# Side-chain changes in a nanobody against ribosome-binding factor A

A binder for this site on bacterial ribosome-binding factor A faces a mixed chemical problem. The largely helical surface intersperses charged and amide side chains, which are costly to bury without partners, with small and aliphatic ones that call for a close nonpolar fit.

Target sequence: MRPRTSGGQRPTRVAELLRQCLAEIFLNRCANPRLQSLTITDVVMSPDLKQARISYLVRGGGDPGQLGEDLRRAQGFIKQEVARAHILRVMPEIIFVADQGLEQTQRLAQLLDQVRGDAEEG

Starting nanobody (VHH): EVQLVESGGGLVRAGGSLRLSCAASLRLSGDTFYQAGWFRQDPGKEREFVAAIGLILGSTSYPDSVKGRFTISKDNARNAVYLQMNNLKPEDTAVYYCAVARRFTNSPEDYVYWGQGTQVTVSS

This is the structural model for those sequences.
Amino acid sequence: MRPRTSGGQRPTRVAELLRQCLAEIFLNRCANPRLQSLTITDVVMSPDLKQARISYLVRGGGDPGQLGEDLRRAQGFIKQEVARAHILRVMPEIIFVADQGLEQTQRLAQLLDQVRGDAEEG
Amino acid sequence: EVQLVESGGGLVRAGGSLRLSCAASLRLSGDTFYQAGWFRQDPGKEREFVAAIGLILGSTSYPDSVKGRFTISKDNARNAVYLQMNNLKPEDTAVYYCAVARRFTNSPEDYVYWGQGTQVTVSS
Repeated sequence: MRPRTSGGQRPTRVAELLRQCLAEIFLNRCANPRLQSLTITDVVMSPDLKQARISYLVRGGGDPGQLGEDLRRAQGFIKQEVARAHILRVMPEIIFVADQGLEQTQRLAQLLDQVRGDAEEG
Repeated sequence: EVQLVESGGGLVRAGGSLRLSCAASLRLSGDTFYQAGWFRQDPGKEREFVAAIGLILGSTSYPDSVKGRFTISKDNARNAVYLQMNNLKPEDTAVYYCAVARRFTNSPEDYVYWGQGTQVTVSS
């Protein structure tokens, strides 16, 4: 059986490296506490590696507009730190997208569980 | 699979210095490890976080108990991680373990490979 396909950067491998690199940057390289607490939920690279879509979790009570503005202002710094990691051949366009749908789905599930739990209380 | 081998431990007087080394034997499998760390353990106690270094950017983290005295570093060419320990105190006496993790973390349960440990003893 042949080994895995030929060399070169695959979008999924690059996405994982970028995910971990961004996690290190936000936790330890940023001074802004809102960026320090940002949680990355997904990174998807385009097949040509020219675009990265970064989904992040907005913490409860956080201002999504403010966090989006913080990310926009930090774009240059983030790209500089990513370049220092040498994980990419060409710097992609980095697009940050707030991930809020999961939070709403989980809240509905919690409310339904509370109703069932009260009914089953012995 | 990776094996980690610590060295550099020993007996030293209070105020002295030691440099611990952690060499990874066979190559790390691709880019699957993103953080290396040092932990220490007294007999009968849980392992205590001592230092961590991100393997992508080299960012470091320390608890207050060692901050300013201990420095973690890495040498990618030698596939090695180091802990420089200065101004050692008797309470630094412990077995020191090197470990690697698949994500940035200070929790020992997230570290997947561990060395066998090296004894550091600091006498008064």

All structures and outcomes below came from prediction, and none was measured experimentally. Residues are numbered sequentially along each chain, not by an antibody scheme. Each mutant was made from, and compared with, the best design so far, called the incumbent.

## Y34L

Y34L was computed to be strongly unfavorable. Binder Tyr34, in CDR1, had rested against target Gln20, and with leucine no reliable pose emerged. The broad aromatic ring may have given the glutamine a surface that leucine could not supply.

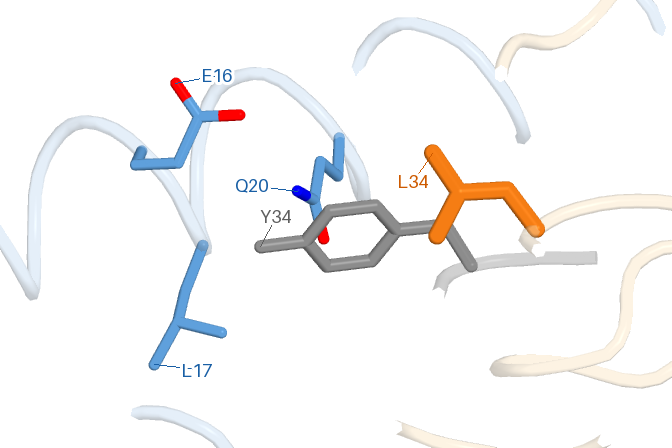
Y34L near target Glu16, Leu17 and Gln20, with the old side chain gray, the new one orange and target residues blue. Dashes in these pictures mark polar contacts in a single prediction; the discussion ignores those that don't recur across predictions.

## D31S

With D31S, predicted binding was essentially unchanged. Binder Asp31 in CDR1 had lacked a stable contact. In a shifted pose, Ser31, Gly30 and Phe33 formed backbone hydrogen bonds with target Gln20, and binder Tyr34 bonded to target Arg19, while binder Ser59 lost its bond to target Asn28. The extra hydrogen bonds brought no net advantage, and the change was dropped.

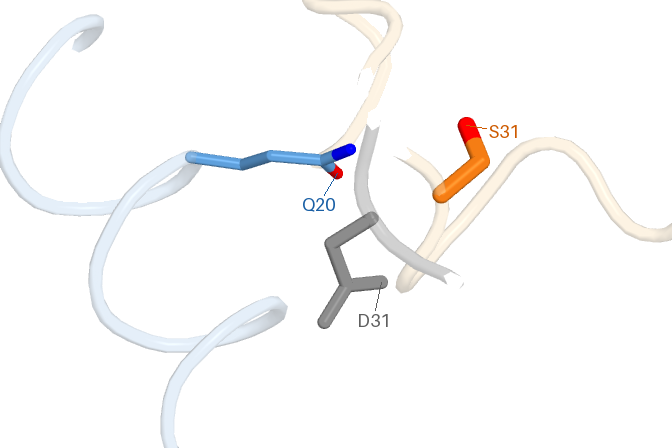
D31S and target Gln20, with the old binder laid onto the new pose.

## V112A

V112A was superior by the score and became the incumbent. Neither valine nor alanine at this CDR3 position touched the target consistently, but binder Phe104 gained a backbone hydrogen bond to target Gln20. The smaller side chain may have let the loop settle differently.

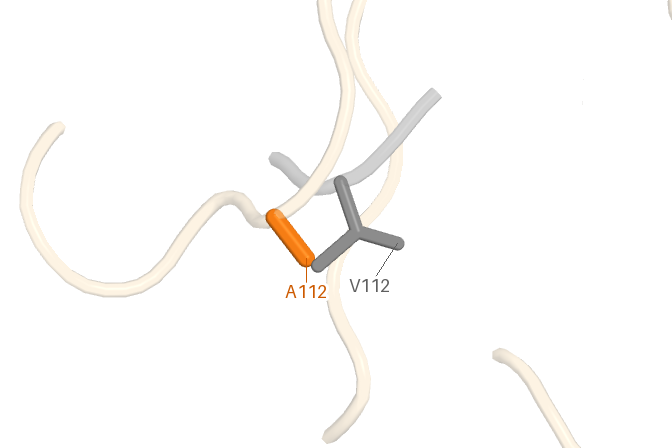
V112A, with no target residue near enough to be drawn.

## L57I+F104Y

Predicted binding was sharply reduced by L57I+F104Y, which gave no dependable pose. Binder Leu57 in CDR2 had nestled among target Cys21, Glu24, Ile25, Arg84 and Ala85, while binder Phe104 in CDR3 lay across target Ala23, Glu24, Leu27 and Asn28. Both sites were altered together, so this mutant alone could not apportion the loss.

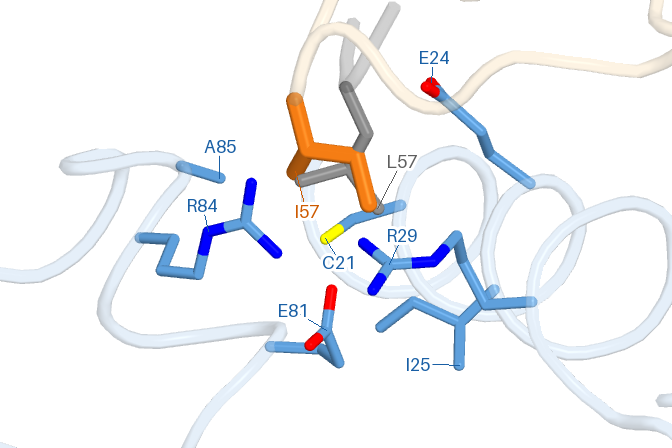
L57I among target Cys21, Glu24, Ile25, Arg84 and Ala85.

## G30L

G30L was expected to hurt and was discarded. Binder Gly30 in CDR1 had only grazed target Leu17, and leucine found no lasting contact. Restricting a flexible backbone without gaining any packing may explain the cost.

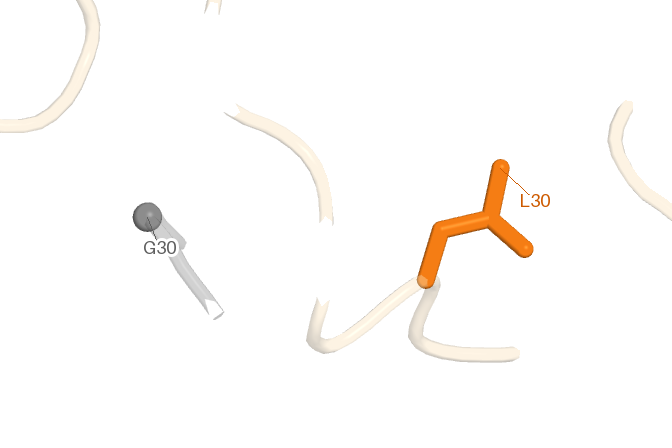
G30L, with the old binder laid onto the new pose and no target residue within drawing range.

## Y34D

Y34D proved far inferior by the score. Binder Asp34 formed a salt bridge with target Arg19, but the tyrosine's packing against Gln20 vanished. So did the hydrogen bonds from binder Ser59 to target Asn28 and from the binder Phe104 backbone to target Gln20. An ion pair apparently could not replace the ring.

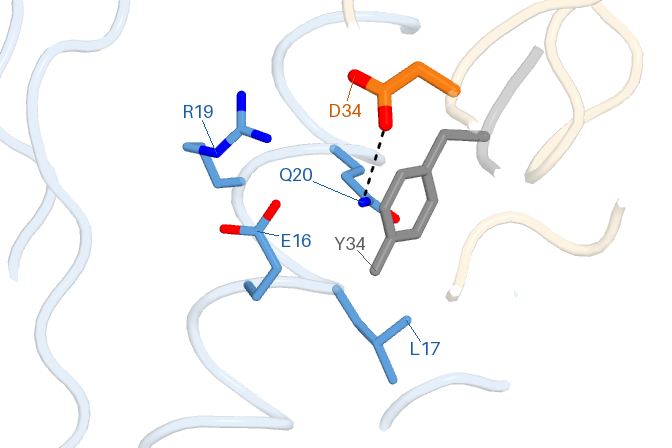
Y34D beside target Arg19 and Gln20.

## G54N

G54N was computed to be highly unfavorable. Binder Gly54 in CDR2 had only brushed target Glu24, yet asparagine left the complex without a credible pose. The position may need glycine's compactness or backbone freedom.

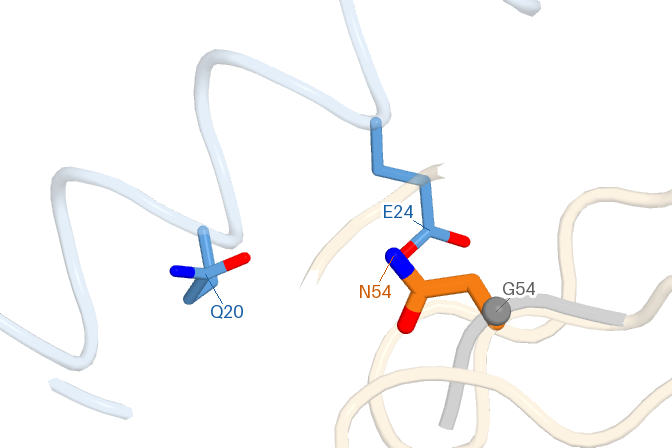
G54N near target Gln20 and Glu24, with the mutant laid onto the earlier pose.

## F104Y

F104Y improved predicted binding and joined V112A in the incumbent. Binder Tyr104 kept the backbone bond to target Gln20 and the ring contacts with Ala23, Glu24 and Leu27, and added a hydrogen bond to Asn28, presumably through its hydroxyl. Binder Ser59 switched its bond from target Asn28 to Arg29, which binder Leu57 now also reached.

This result pointed to L57I as the liability in L57I+F104Y, perhaps because branching next to the backbone fitted the site poorly.

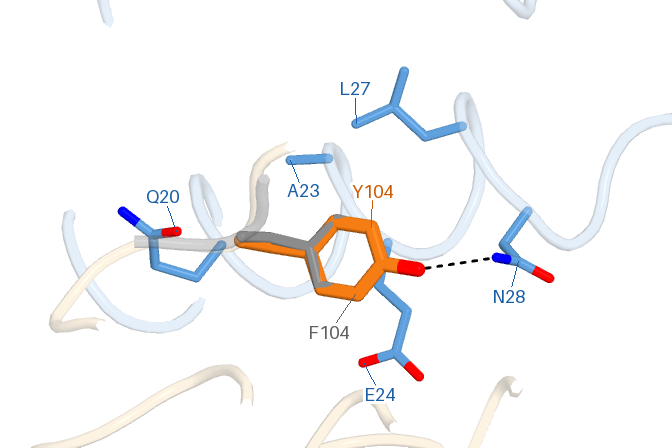
F104Y against target Gln20, Ala23, Glu24, Leu27 and Asn28.

## L55N+L57V

L55N+L57V was expected to hurt severely, and no convincing pose was found. Binder Leu55 had been marginal to target Glu24, whereas binder Leu57 was extensively engaged. A short, branched valine plausibly underfilled that site, although the neighboring asparagine may have contributed.

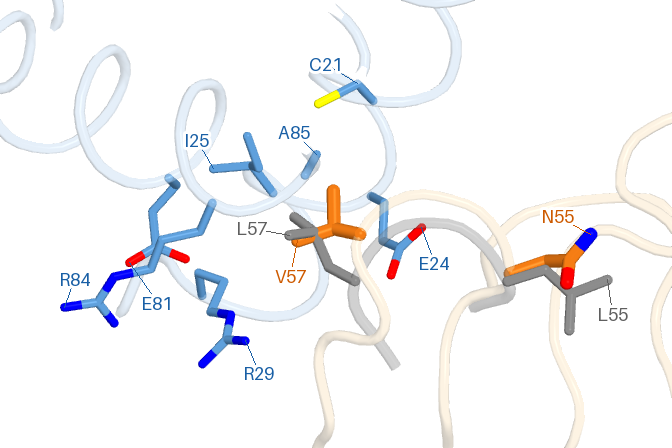
L55N+L57V near target Cys21, Glu24, Ile25, Arg29, Arg84 and Ala85.

## S59G+Y104F

Predicted binding was greatly reduced with S59G+Y104F. Binder Gly59 kept the backbone bond to target Glu24 but lacked the serine's side-chain bonds to Glu24 and Arg29. Binder Phe104 still lay against target Gln20, Ala23 and Glu24, without hydrogen bonds or contact with Leu27. Binder Tyr34 and Leu57 also lost touch with target Leu17 and Arg29, respectively. A new backbone bond between binder Ile56 and target Glu24 evidently did not offset these losses.

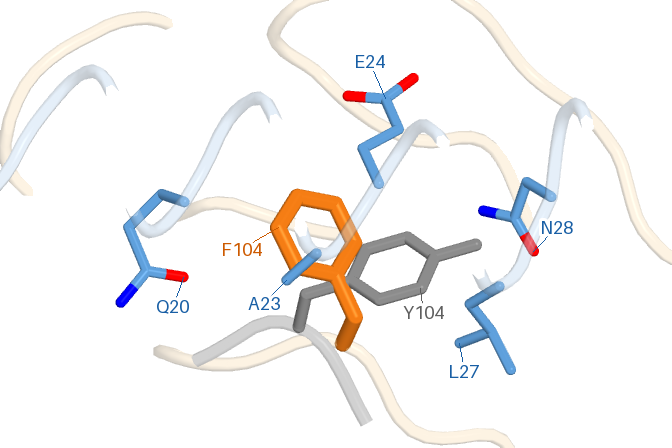
Y104F near target Gln20, Ala23, Glu24, Leu27 and Asn28, with the old binder laid onto the new pose.

## G54N, repeated

Retested on the incumbent carrying Tyr104, G54N was again far inferior by the score. The glancing contact of binder Gly54 with target Glu24 gave way to an unresolved pose, so the improved CDR3 had not made asparagine tolerable.

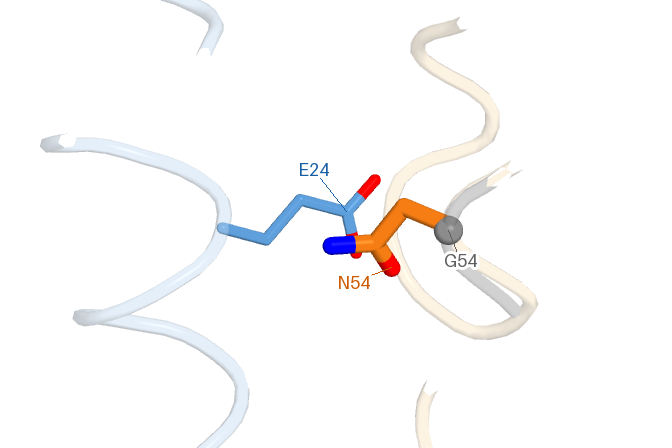
G54N beside target Glu24, with the mutant laid onto the earlier pose.

## G54A

For G54A, the computed effect was strongly unfavorable. Merely adding a methyl group to the binder near target Glu24 left no trustworthy pose. This argued for a steric or backbone constraint, since asparagine's polarity could not explain both results.

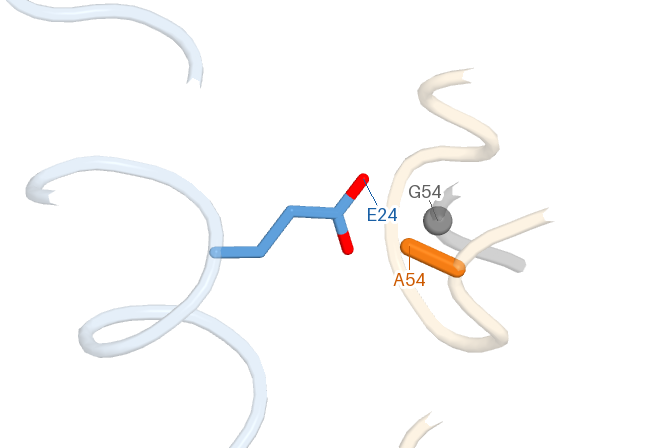
G54A beside target Glu24.

## R102Y

R102Y markedly reduced predicted binding. Binder Arg102 in CDR3 had skirted target Glu16 and Gln20, and tyrosine only skirted Gln20. Losing a positive charge near Glu16 may have mattered, but such faint contacts did not explain so large an effect.

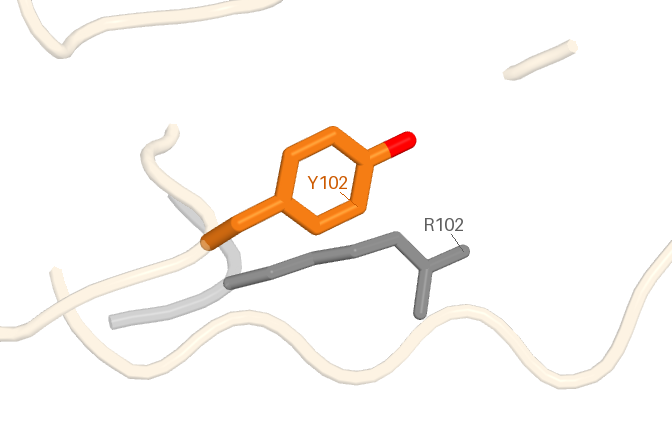
R102Y, with no target residue close enough to appear.

## L57F+Y104R

L57F+Y104R was expected to hurt badly and yielded no reliable pose. It put a bulky ring in place of binder Leu57 and a flexible cation in place of binder Tyr104, which had covered target Ala23 and Leu27. Either mismatch could have been responsible.

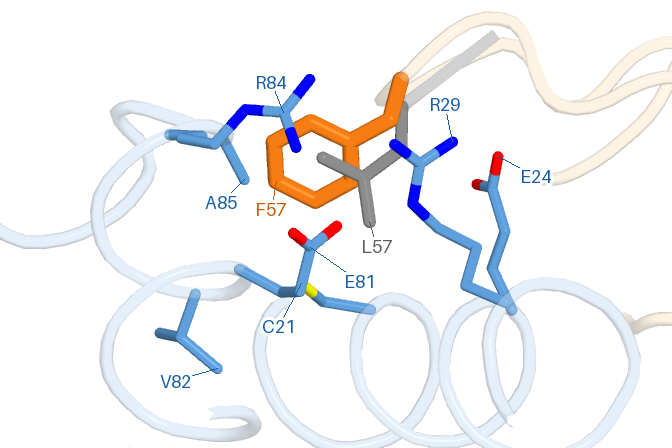
L57F near target Cys21, Glu24, Arg84 and Ala85, with the mutant laid onto the earlier pose.

## L57F+T60G

By the score, L57F+T60G was much inferior. Binder Phe57 retained target Cys21, Glu24 and Ala85, including the backbone bond to Glu24, but lost Ile25, Arg29 and Arg84. Binder position 60 remained peripheral to target Asn28. The ring seemed to fit less completely than leucine, though glycine may also have loosened CDR2.

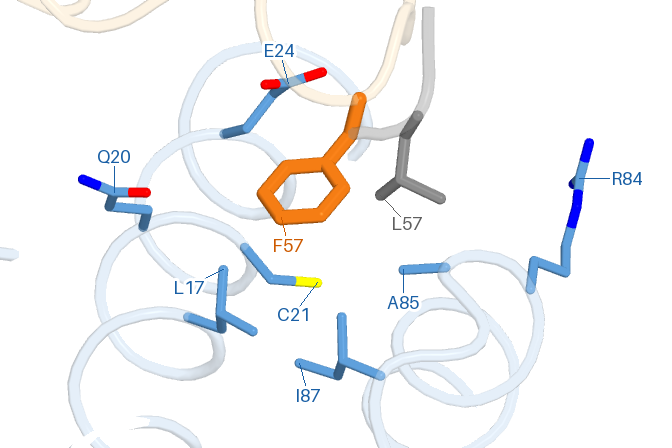
L57F among target Cys21, Glu24, Arg84 and Ala85.

## G54L+I56A

G54L+I56A was computed to be very unfavorable, with no well-defined pose. Binder Ile56 had leaned against target Gln20, Cys21 and Ala85, a span too wide for alanine. However, smaller replacements of binder Gly54 had already disrupted the predicted complex, so the importance of Ile56 remained uncertain.

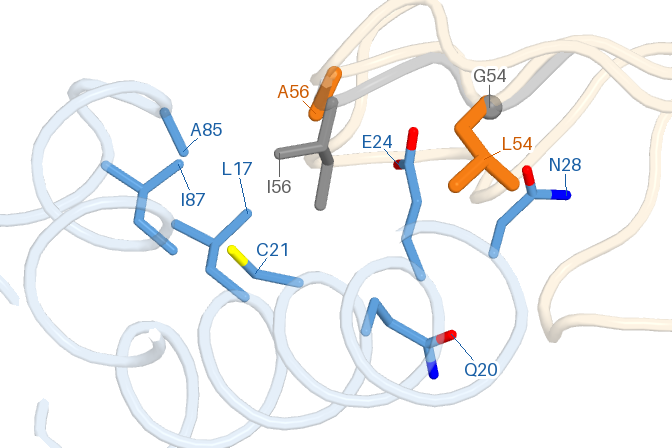
G54L+I56A near target Gln20, Cys21, Glu24 and Ala85, with the mutant laid onto the earlier pose.

## T32R+Q35R

T32R+Q35R was expected to help, and both CDR1 changes entered the incumbent. Neither original residue had a persistent target contact, nor did binder Arg32, but the longer Arg35 reached target Asn28 with a hydrogen bond. Packing was lost between binder Tyr34 and target Leu17, and between binder Ser59 and target Asn28. The new bond or the added positive charge may have helped, but neither change was tested alone.

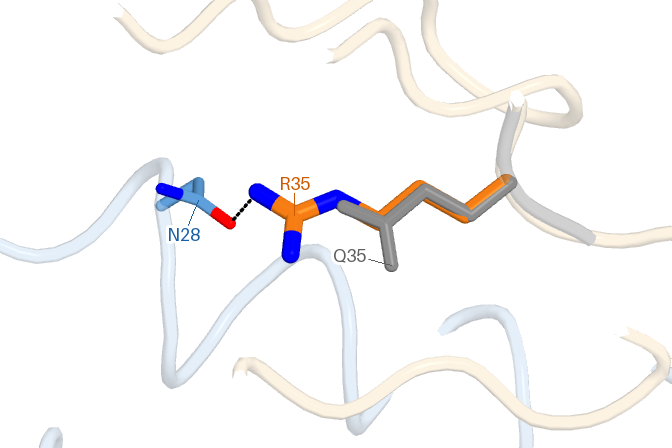
Q35R and target Asn28, with the old binder laid onto the new pose.

## Y104L

Predicted binding was substantially reduced by Y104L. Binder Leu104 still touched target Ala23, Glu24 and Leu27, but lost the hydrogen bonds to Gln20 and Asn28. Binder Ser59 regained contact with target Asn28, to little apparent benefit. Hydrophobic contact alone seemed insufficient here.

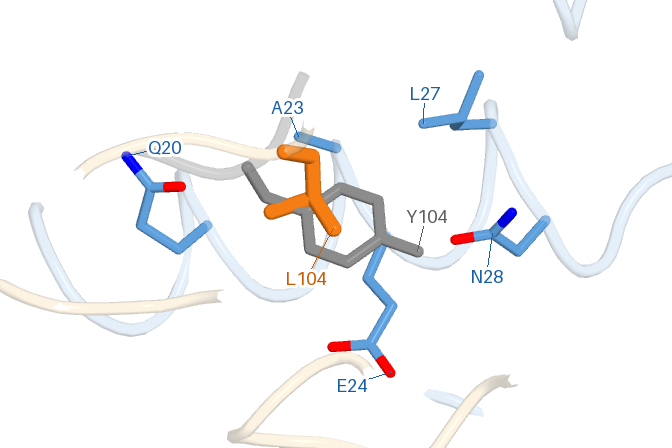
Y104L against target Gln20, Ala23, Glu24, Leu27 and Asn28.

## The resulting design and what the target favors

The best design combined T32R+Q35R+F104Y+V112A. It was far superior to the start by the score, and its interface was predicted with confidence.

Final sequence: EVQLVESGGGLVRAGGSLRLSCAASLRLSGDRFYRAGWFRQDPGKEREFVAAIGLILGSTSYPDSVKGRFTISKDNARNAVYLQMNNLKPEDTAVYYCAVARRYTNSPEDYAYWGQGTQVTVSS

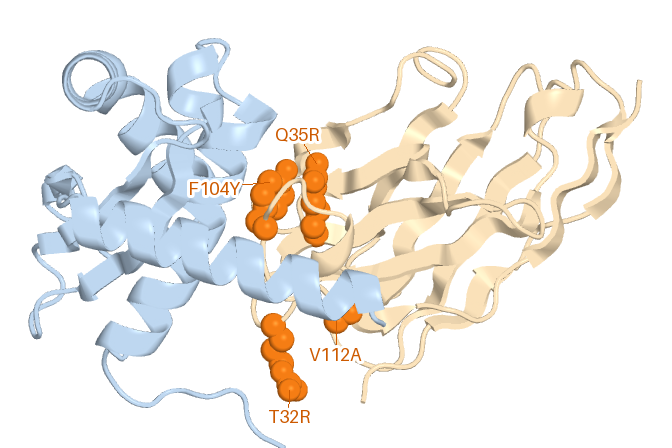
The final complex, with the target pale blue, the binder pale orange and side chains differing from the start as orange spheres.

The predictions favor a binder anchored around target Glu24 by CDR2. Binder Leu57, Gly58 and Ser59 form backbone hydrogen bonds with that glutamate, and the serine hydroxyl links it to target Arg29. Leucine appears best suited to the patch around target Cys21, Ile25 and Ala85, with binder Ile56 alongside and glycine preserved at binder position 54.

On the flanks, the predictions favor tyrosine at binder position 34, against target Gln20, and at 104, where it covers target Ala23 and Leu27 while bonding to Asn28. Binder Arg35, introduced together with Arg32, offers Asn28 another partner. Away from the contact surface, Ala112 is preferred to valine, and Gly30 and Arg102 are better retained despite their slight contacts.

The predictions disfavor any tested side chain at position 54, the loss of either tyrosine, and beta-branched or aromatic residues at 57, although that position was changed only in combinations. They also caution against trading established packing for an isolated salt bridge.